Designing a minibinder for an EF-hand protein from Hamadaea

The surface this binder covers is made of helices and their adjoining loops, where nonpolar side chains and glycines lie among charged residues. It belongs to our target, an EF-hand domain-containing protein from Hamadaea, and the sequence shown may be just one domain of that protein.

Target sequence: MLTTEGRRLLTAKLDRRFDLLDVDGDGHLGARELDDLAMGIAAGFDVPLDAPTAVALRQAYARIWSELSQLDADGDGLISRGQYVDAWLREAEQPGLLADLVRTCAEAVAAVAGAEGDFYEPAFVRLQALSGAHPDQGAAAFARLDTDHDGMVSVAQFADAYVDFFTSENPTAPGNALFGRIEPW

The binder has 71 residues and lays two helices against this surface.

Starting binder: SKSNFDQEELKEILEMLQRQLKMFQRLYSEAVEDGSPEYYIEVVREQIIKTKQAYIDYSEELEEVKKENGQ

Folding the sequences together gives this model.
């Protein structure tokens, strides 16, 4: 069960994520926005879009869209901000398939980024820019994930942070700044 | 090298790369205006270069596929 403050934090994070995905600012998401992000990440790391790691990343985002689009009552291939936020809030209350798909997606991102078990700060900053987020907070987020201060974050730590962004009520979770600053309510 | 994409897939990829380029150009302009750290501006500049190169590469593949289709 989500607390009142936890729900407010999660809503703020999810609104931020939606804003970054809704490049046109029309208040809706379709499959294109998620596939654009997948292809953009692969291209940004110089991975050919038909290479196995790029295909896996595009498939990971397509599976997330398949789950989100089940809320498309009109069948028009679009979901609203409210539908997006509500889907993730329900997931955070009772974690299941969406949380598992996000973890798989984070692992696919790491594979595209060339992480053979560890992330370095430059790759993390590049990933934030590819997501359209300002990375001023990326170095701080990376530093918080890098608990032994060796300049590396494991793929498992990255995937945990990714899942925590969508599901954690903890106001100090390292993953909260994954996609930029969250304005307090 | 030659990909496995057909003509319509290549067109979609090129459109995606154009949207990405616009996003990075906007981020670059905003970063310079806001006085963002130089390391961030440098990352965005690198992404602009990479996106332009990918566009060139996939444009060349599209032209090859068009020739194979008799266009």
């Amino acid at each position: 069960m989500l607390t009142t403050e936890g729900r407010r934090l999660l809503t703020a994070k999810l609104d931020r994520r939606f804003d970054l995905l809704d490049v046109d600012g029309d208040g809706h998401l379709g499959a294109r926005e998620l596939d654009d992000l997948a292809m953009g990440i692969a291209a940004g790391f110089d991975v050919p879009l038909d290479a196995p790691t790029a295909v896996a990343l595009r498939q990971a985002y397509a599976r997330i869209w398949s789950e989100l689009s089940q809320l498309d009552a009109d069948g028009d291939g679009l979901i609203s901000r409210g539908q997006y936020v509500d889907a993730w809030l329900r997931e955070a209350e009772q974690p299941g398939l969406l949380a598992d798909l996000v973890r798989t997606c984070a692992e696919a991102v790491a594979a595209v980024a060339g992480a053979e078990g560890d992330f370095y700060e430059p790759a993390f900053v590049r990933l934030q820019a590819l997501s359209g987020a300002h990375p001023d907070q990326g170095a701080a987020a990376f530093a918080r994930l890098d608990t032994d201060h060796d300049g590396m974050v494991s793929v498992a730590q990255f995937a945990d942070a990714y899942v925590d962004f969508f599901t954690s009520e903890n106001p100090t979770a390292p993953g909260n700044a994954l996609f930029g600053r969250i304005e307090p309510w | 090298s030659k990909s496995n994409f057909d003509q319509e897939e290549l067109k979609e990829i090129l459109e995606m790369l154009q949207r990405q380029l616009k996003m990075f150009q906007r981020l670059y302009s905003e970063a310079v205006e806001d006085g963002s750290p130089e390391y961030y501006i440098e990352v965005v500049r690198e992404q602009i270069i990479k996106t332009k190169q990918a566009y060139i590469d996939y444009s060349e593949e599209l032209e090859e596929v068009k020739k194979e289709n008799g266009q």

All structures and binding outcomes here are computed predictions, with no laboratory measurement behind them. Every mutation is in the binder. Each candidate is built from the best design so far, called the template, and compared with it.

1. Phe5, in the binder's opening loop, rests against the target's Leu49 and Asp50. What happens with Phe5Val? Result: The modelled interaction gets weaker, so the template stays. Val5 finds no lasting contact, and neighbouring Asn4 loses its backbone hydrogen bond to the target's Asp50. Valine is probably too short to span the gap and hold this loop in place.

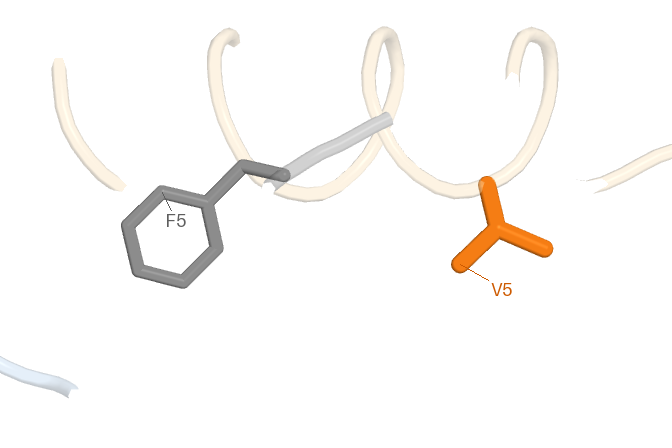
Phe5Val, with the old binder overlaid on the new pose, the old side chain gray and the new one orange; target residues, blue in these close-ups, are too distant to appear. Each close-up shows one of several predicted models, with close polar atoms joined by dashes; some don't hold up in repeat predictions, and the text doesn't count them.

2. On the first helix, Ile13 touches the target's Leu49, while Arg19 forms a salt bridge with its Asp36 and lies against its similarly charged Arg32. How does Ile13Gln+Arg19Tyr fare? Result: The modelled interaction becomes far weaker, and the candidate is dropped. Its position on the target is too uncertain to read contacts from. Putting a polar amide beside a leucine could be costly, as could removing a charge pair, and this candidate cannot separate the two.

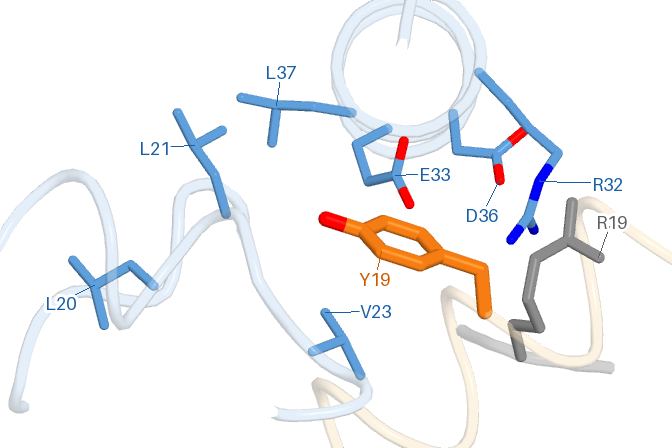
Arg19Tyr, with target residues including Val23, Arg32, Glu33 and Asp36.

3. Met16, on the first helix, lies against the target's Asp36 and Met39. What does Met16Phe do? Result: The modelled interaction gets stronger, and this becomes the template. Phe16 keeps those partners and adds the target's Gly40, while binder Met23 reaches target Val23. Glycine has no side chain, so it likely leaves an open patch that a flat ring can cover. The gain comes even though binder Glu46 loses its salt bridge to target Arg126 and binder Tyr58 lets go of target Leu49.

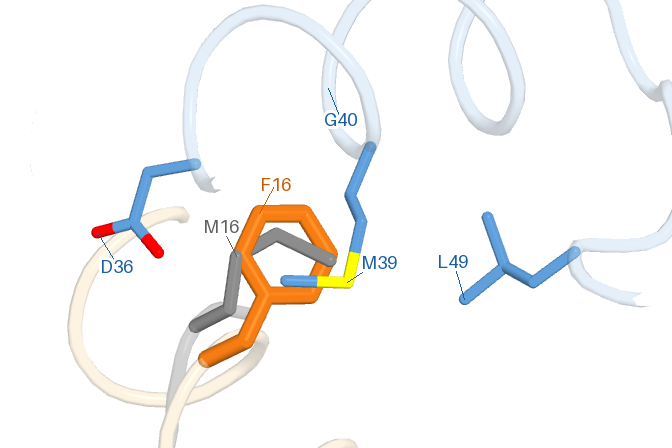
Met16Phe beside the target's Asp36, Met39, Gly40 and Leu49.

4. Phe16 now spans the target's Asp36, Met39 and Gly40. What follows from Phe16Val? Result: A much weaker modelled interaction, so phenylalanine stays. Val16 still touches the target's Asp36 and Met39 but misses Gly40, and other contacts shift along the helix. With phenylalanine ahead of methionine and valine well behind, the site seems to reward reach and breadth. Valine's branching near the backbone also suits a helix less well.

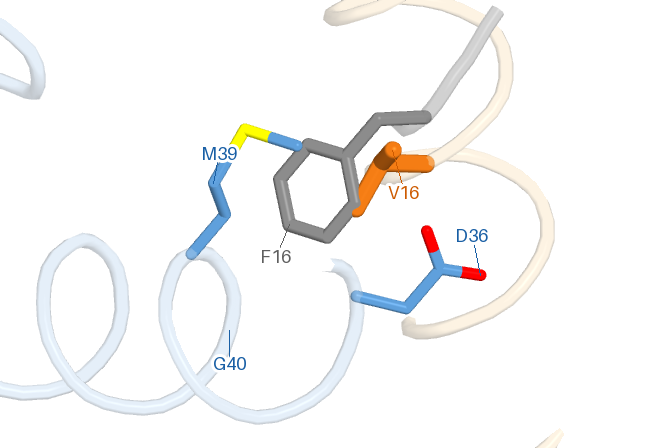
Phe16Val with the target's Asp36, Met39 and Gly40.

5. Phe24, on the first helix, contacts the target's Leu130, and Tyr40, on the second, contacts its Ala129 and Pro135. What comes of Phe24Leu+Tyr40Ala? Result: This pair strengthens the modelled interaction and is carried forward as the template. Leu24 only grazes the target's Ala129, and Ala40 sits against its Pro135 and Asp136. Binder Leu27 gains the target's Ala129 and Pro135, and binder Met23 gains its Gly132. Less bulk may let the helices settle closer to this loop, though neither mutation can be credited alone.

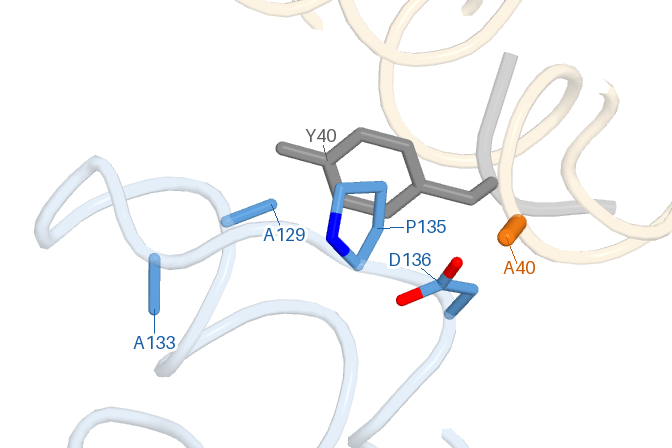
Tyr40Ala among the target's Ala129, Ala133, Pro135 and Asp136.

6. Neither Asp6 in the opening loop nor Leu17 on the first helix has a consistent partner on the target. Does Asp6Asn+Leu17Tyr change anything? Result: The modelled interaction is about the same, and the template stands. Asn6 remains unengaged, while the longer Tyr17 reaches the target's Ala43 and Leu49. Binder Lys50 gains a hydrogen bond to the backbone of target Gly44, but binder Val43 leaves target Val125, so gains and losses may cancel.

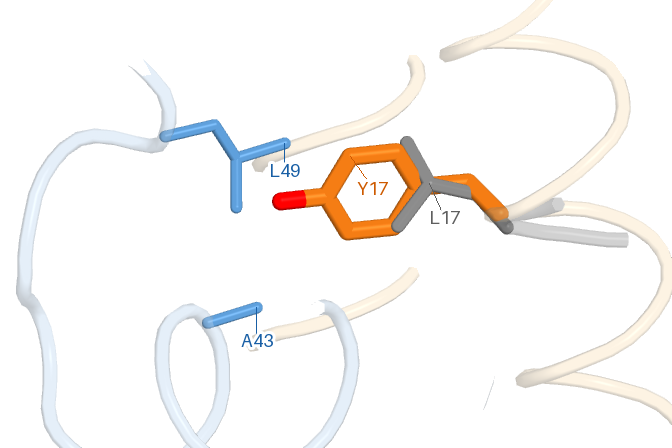
Leu17Tyr near the target's Ala43 and Leu49.

7. Arg19 pairs with the target's Asp36 beside its Arg32, and Ala40 meets its Pro135 and Asp136. What is the effect of Arg19Tyr+Ala40Ile? Result: The modelled interaction weakens sharply, and neither mutation is kept. Tyr19 touches the target's Val23 and has no salt bridge, and Ile40 keeps only Pro135. Binder Gln47 also loses its hydrogen bond to the backbone of target Gly44. Arg19Tyr appears in candidate 2 as well, which casts suspicion on the lost charge pair, but crowding by isoleucine could contribute.

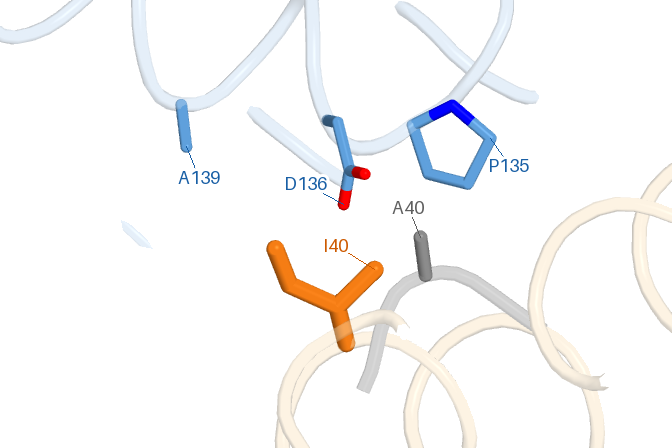
Ala40Ile beside the target's Pro135, Asp136 and Ala139.

8. The template's Leu17 makes no sustained contact with the target. How does Leu17Tyr do alone? Result: There is no real change in the modelled interaction, and leucine stays. Tyr17 touches the target's Ala43, and the same exchange involving binder Lys50 and Val43 seen in candidate 6 recurs. A new contact need not bring a net benefit.

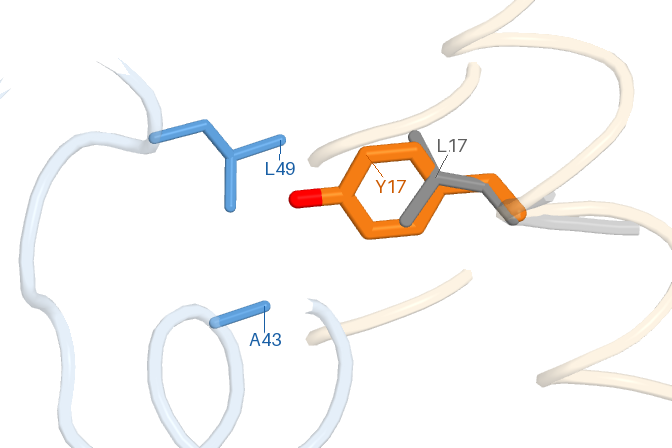
Leu17Tyr as a single mutation, with the target's Ala43 and Leu49.

9. Ile13 leans on the target's Leu49, and Glu30, late in the first helix, just brushes its His134. What about Ile13Val+Glu30Asp, which shortens both? Result: The modelled interaction holds level, leaving the template in place. Val13 still reaches the target's Leu49, now joined there by binder Phe16, and Asp30 still brushes His134. Each mutation preserves its side chain's character, which probably explains the tolerance.

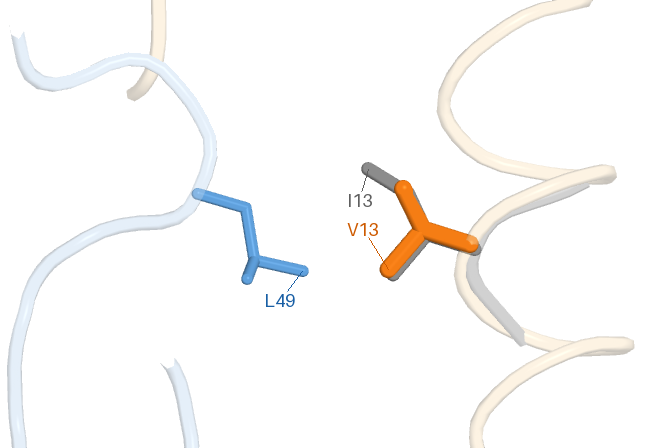
Ile13Val next to the target's Leu49.

10. With Leu17 lacking a firm partner and Glu30 at the fringe of the target's His134, what does Leu17Tyr+Glu30Asp bring? Result: Much the same modelled interaction, so the template is retained. Tyr17 lies against the target's Ala43 and Leu49, and Asp30 stays marginal. Binder Val43 keeps its contact this time, so the exchange in candidate 6 cannot fully explain why tyrosine adds so little.

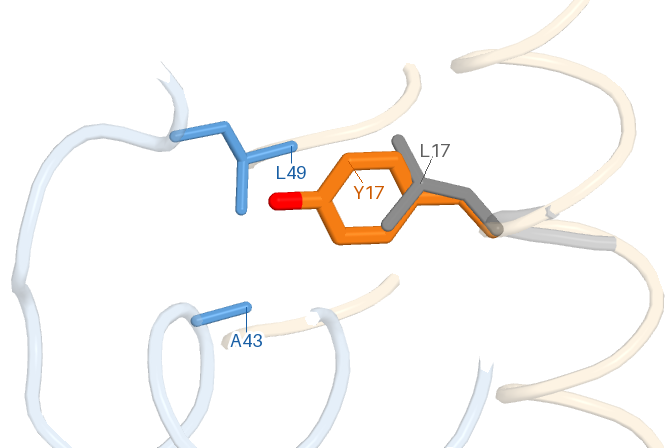
Leu17Tyr from the pairing with Glu30Asp, shown with the target's Ala43 and Leu49.

11. Leu27, on the first helix, nestles among the target's Ala129, Gly132 and Pro135. How does the site respond to Leu27Tyr? Result: The modelled interaction gets weaker, and Leu27 is kept. Of those partners, Tyr27 retains only Gly132. Binder Met23 slips off that glycine, and binder Gln47 loses its hydrogen bond to the backbone of target Gly44. The long, rigid ring probably fits this snug spot poorly and displaces its neighbours.

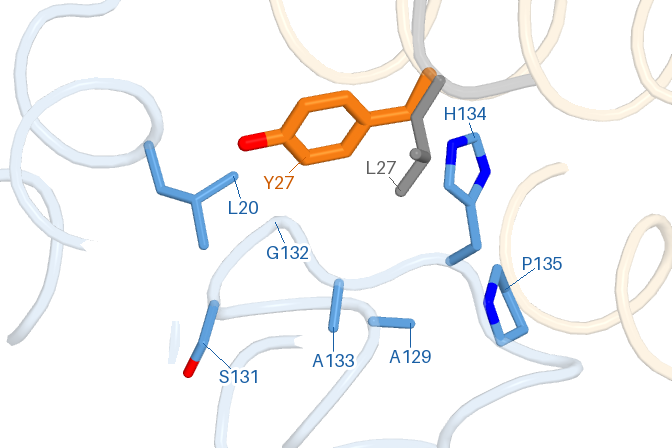
Leu27Tyr with target residues including Ala129, Gly132, His134 and Pro135.

12. Asp6 has no regular contact, and Glu30 only skims the target's His134. Where does Asp6Asn+Glu30Asp lead? Result: The modelled interaction barely moves, and the template is unchanged. Asn6 and Asp30 engage no more than their predecessors, suggesting that both are peripheral. A new hydrogen bond from binder Tyr39 to the backbone of target Ala139 brings no evident gain.

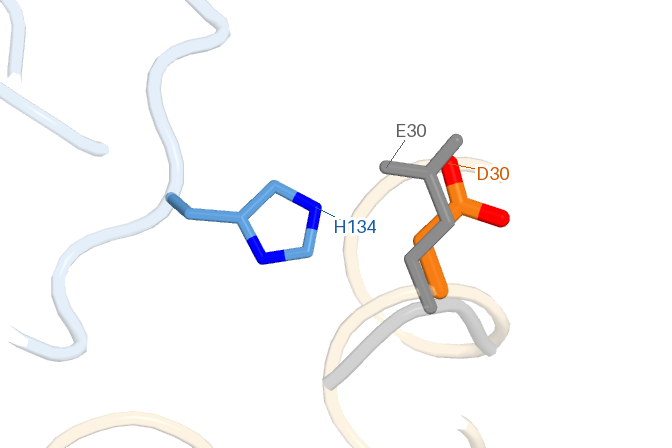
Glu30Asp from the pairing with Asp6Asn, beside the target's His134.

13. Glu30 makes only glancing contact with the target's His134. What does Glu30Asp do by itself? Result: It leaves the modelled interaction essentially as it was and is not adopted. Asp30 makes the same faint contact, so the length of this acidic side chain seems unimportant.

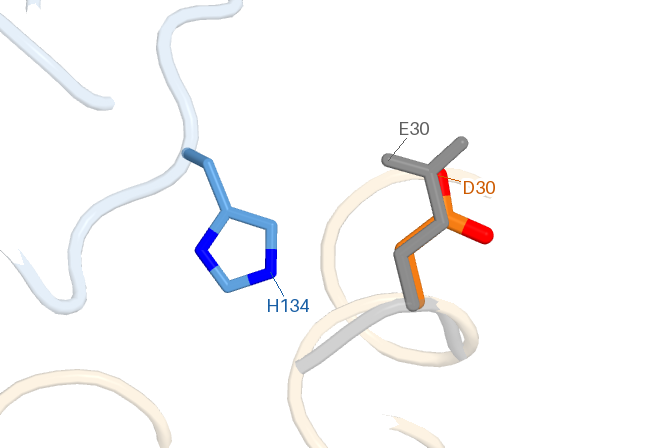
Glu30Asp as a single mutation, with the target's His134.

14. Glu30 borders the target's His134, and Tyr39, on the second helix, lightly touches its Val125, Pro135, Asp136, Gly138 and Ala139. How does Glu30Ser+Tyr39Ala turn out? Result: The modelled interaction is roughly unchanged, so the template remains. Ser30 hydrogen-bonds to the target's His134, while Ala39 has no persistent contact. Either the tyrosine's light touches are worth little, or the new bond offsets their loss.

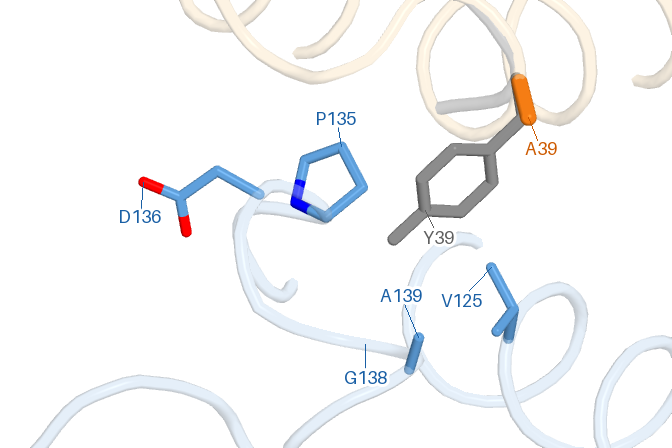
Tyr39Ala with the target's Val125, Pro135, Asp136, Gly138 and Ala139.

15. Ile13 sits against the target's Leu49. What happens with Ile13Val alone? Result: The modelled interaction neither gains nor loses appreciably, and isoleucine stays. Val13 preserves the contact, so this nonpolar pairing apparently does not need isoleucine's extra carbon.

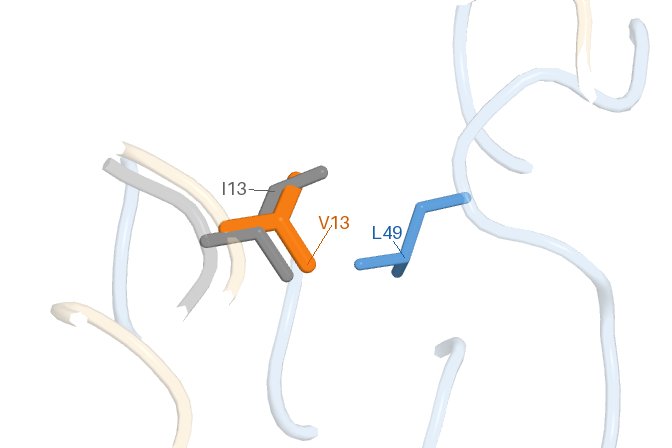
Ile13Val as a single mutation, with the target's Leu49.

16. Glu30 grazes the target's His134. Lys50, on the second helix, lies against the target's Gly44 and forms a salt bridge with its Asp46, near the positive Arg126. What does Glu30Gln+Lys50Asp produce? Result: A weaker modelled interaction, and the template is kept. Gln30 rests on the target's His134, but Asp50 of the binder only brushes Arg126, and the bridge to Asp46 is gone. Because position 30 tolerates other mutations, the charge reversal is the likelier cause, although it is not tested alone.

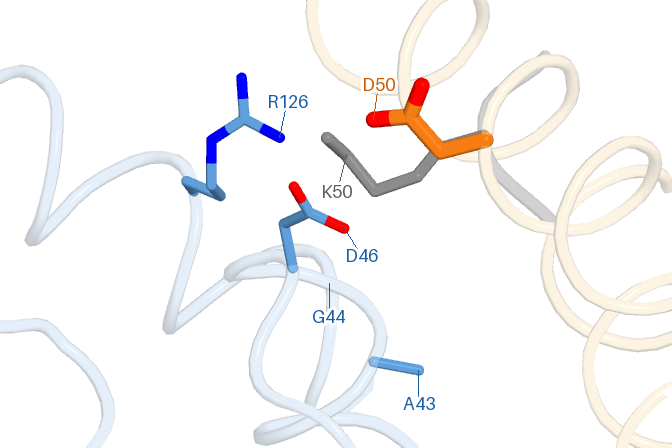
Lys50Asp with the target's Ala43, Gly44, Asp46 and Arg126.

The best design overall is candidate 5, carrying Met16Phe+Phe24Leu+Tyr40Ala. Its modelled interaction is far stronger than the starting binder's, and its interface is predicted with confidence.

Final binder: SKSNFDQEELKEILEFLQRQLKMLQRLYSEAVEDGSPEYAIEVVREQIIKTKQAYIDYSEELEEVKKENGQ

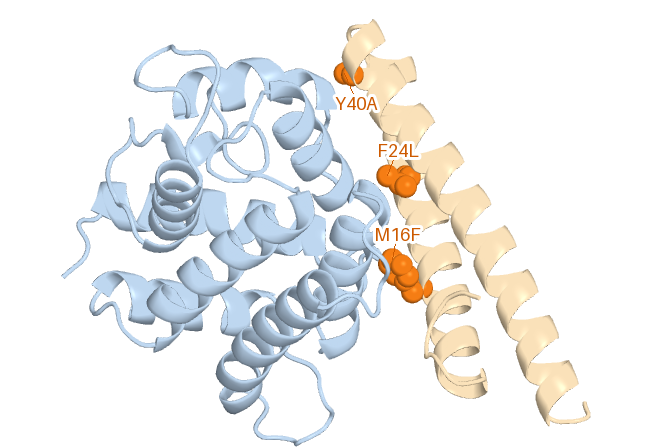
The final complex, with the target pale blue, the binder pale orange and the side chains that differ from the start as orange spheres.

What does this target want from a binder? The predictions favor large aromatic side chains at two binder positions: Phe5 against the target's Leu49 and Asp50, and Phe16 across its Asp36, Met39 and Gly40. Avoid shrinking either to valine. Around the target's Ala129, Gly132 and Pro135, they favor less bulk, with leucine rather than tyrosine at binder position 27, and Leu24 together with Ala40.

The predictions also favor positive charges facing the target's aspartates, with binder Arg19 at Asp36 and binder Lys50 at Asp46. Tyrosine at 19 and aspartate at 50 are best avoided, though each is seen only alongside another mutation. Binder Gln47, never mutated, supports the modelled interface by hydrogen-bonding to the backbone of target Gly44. Binder position 13 accepts isoleucine or valine, and the mutations tried at 6, 17, 30 and 39 offer no predicted gain.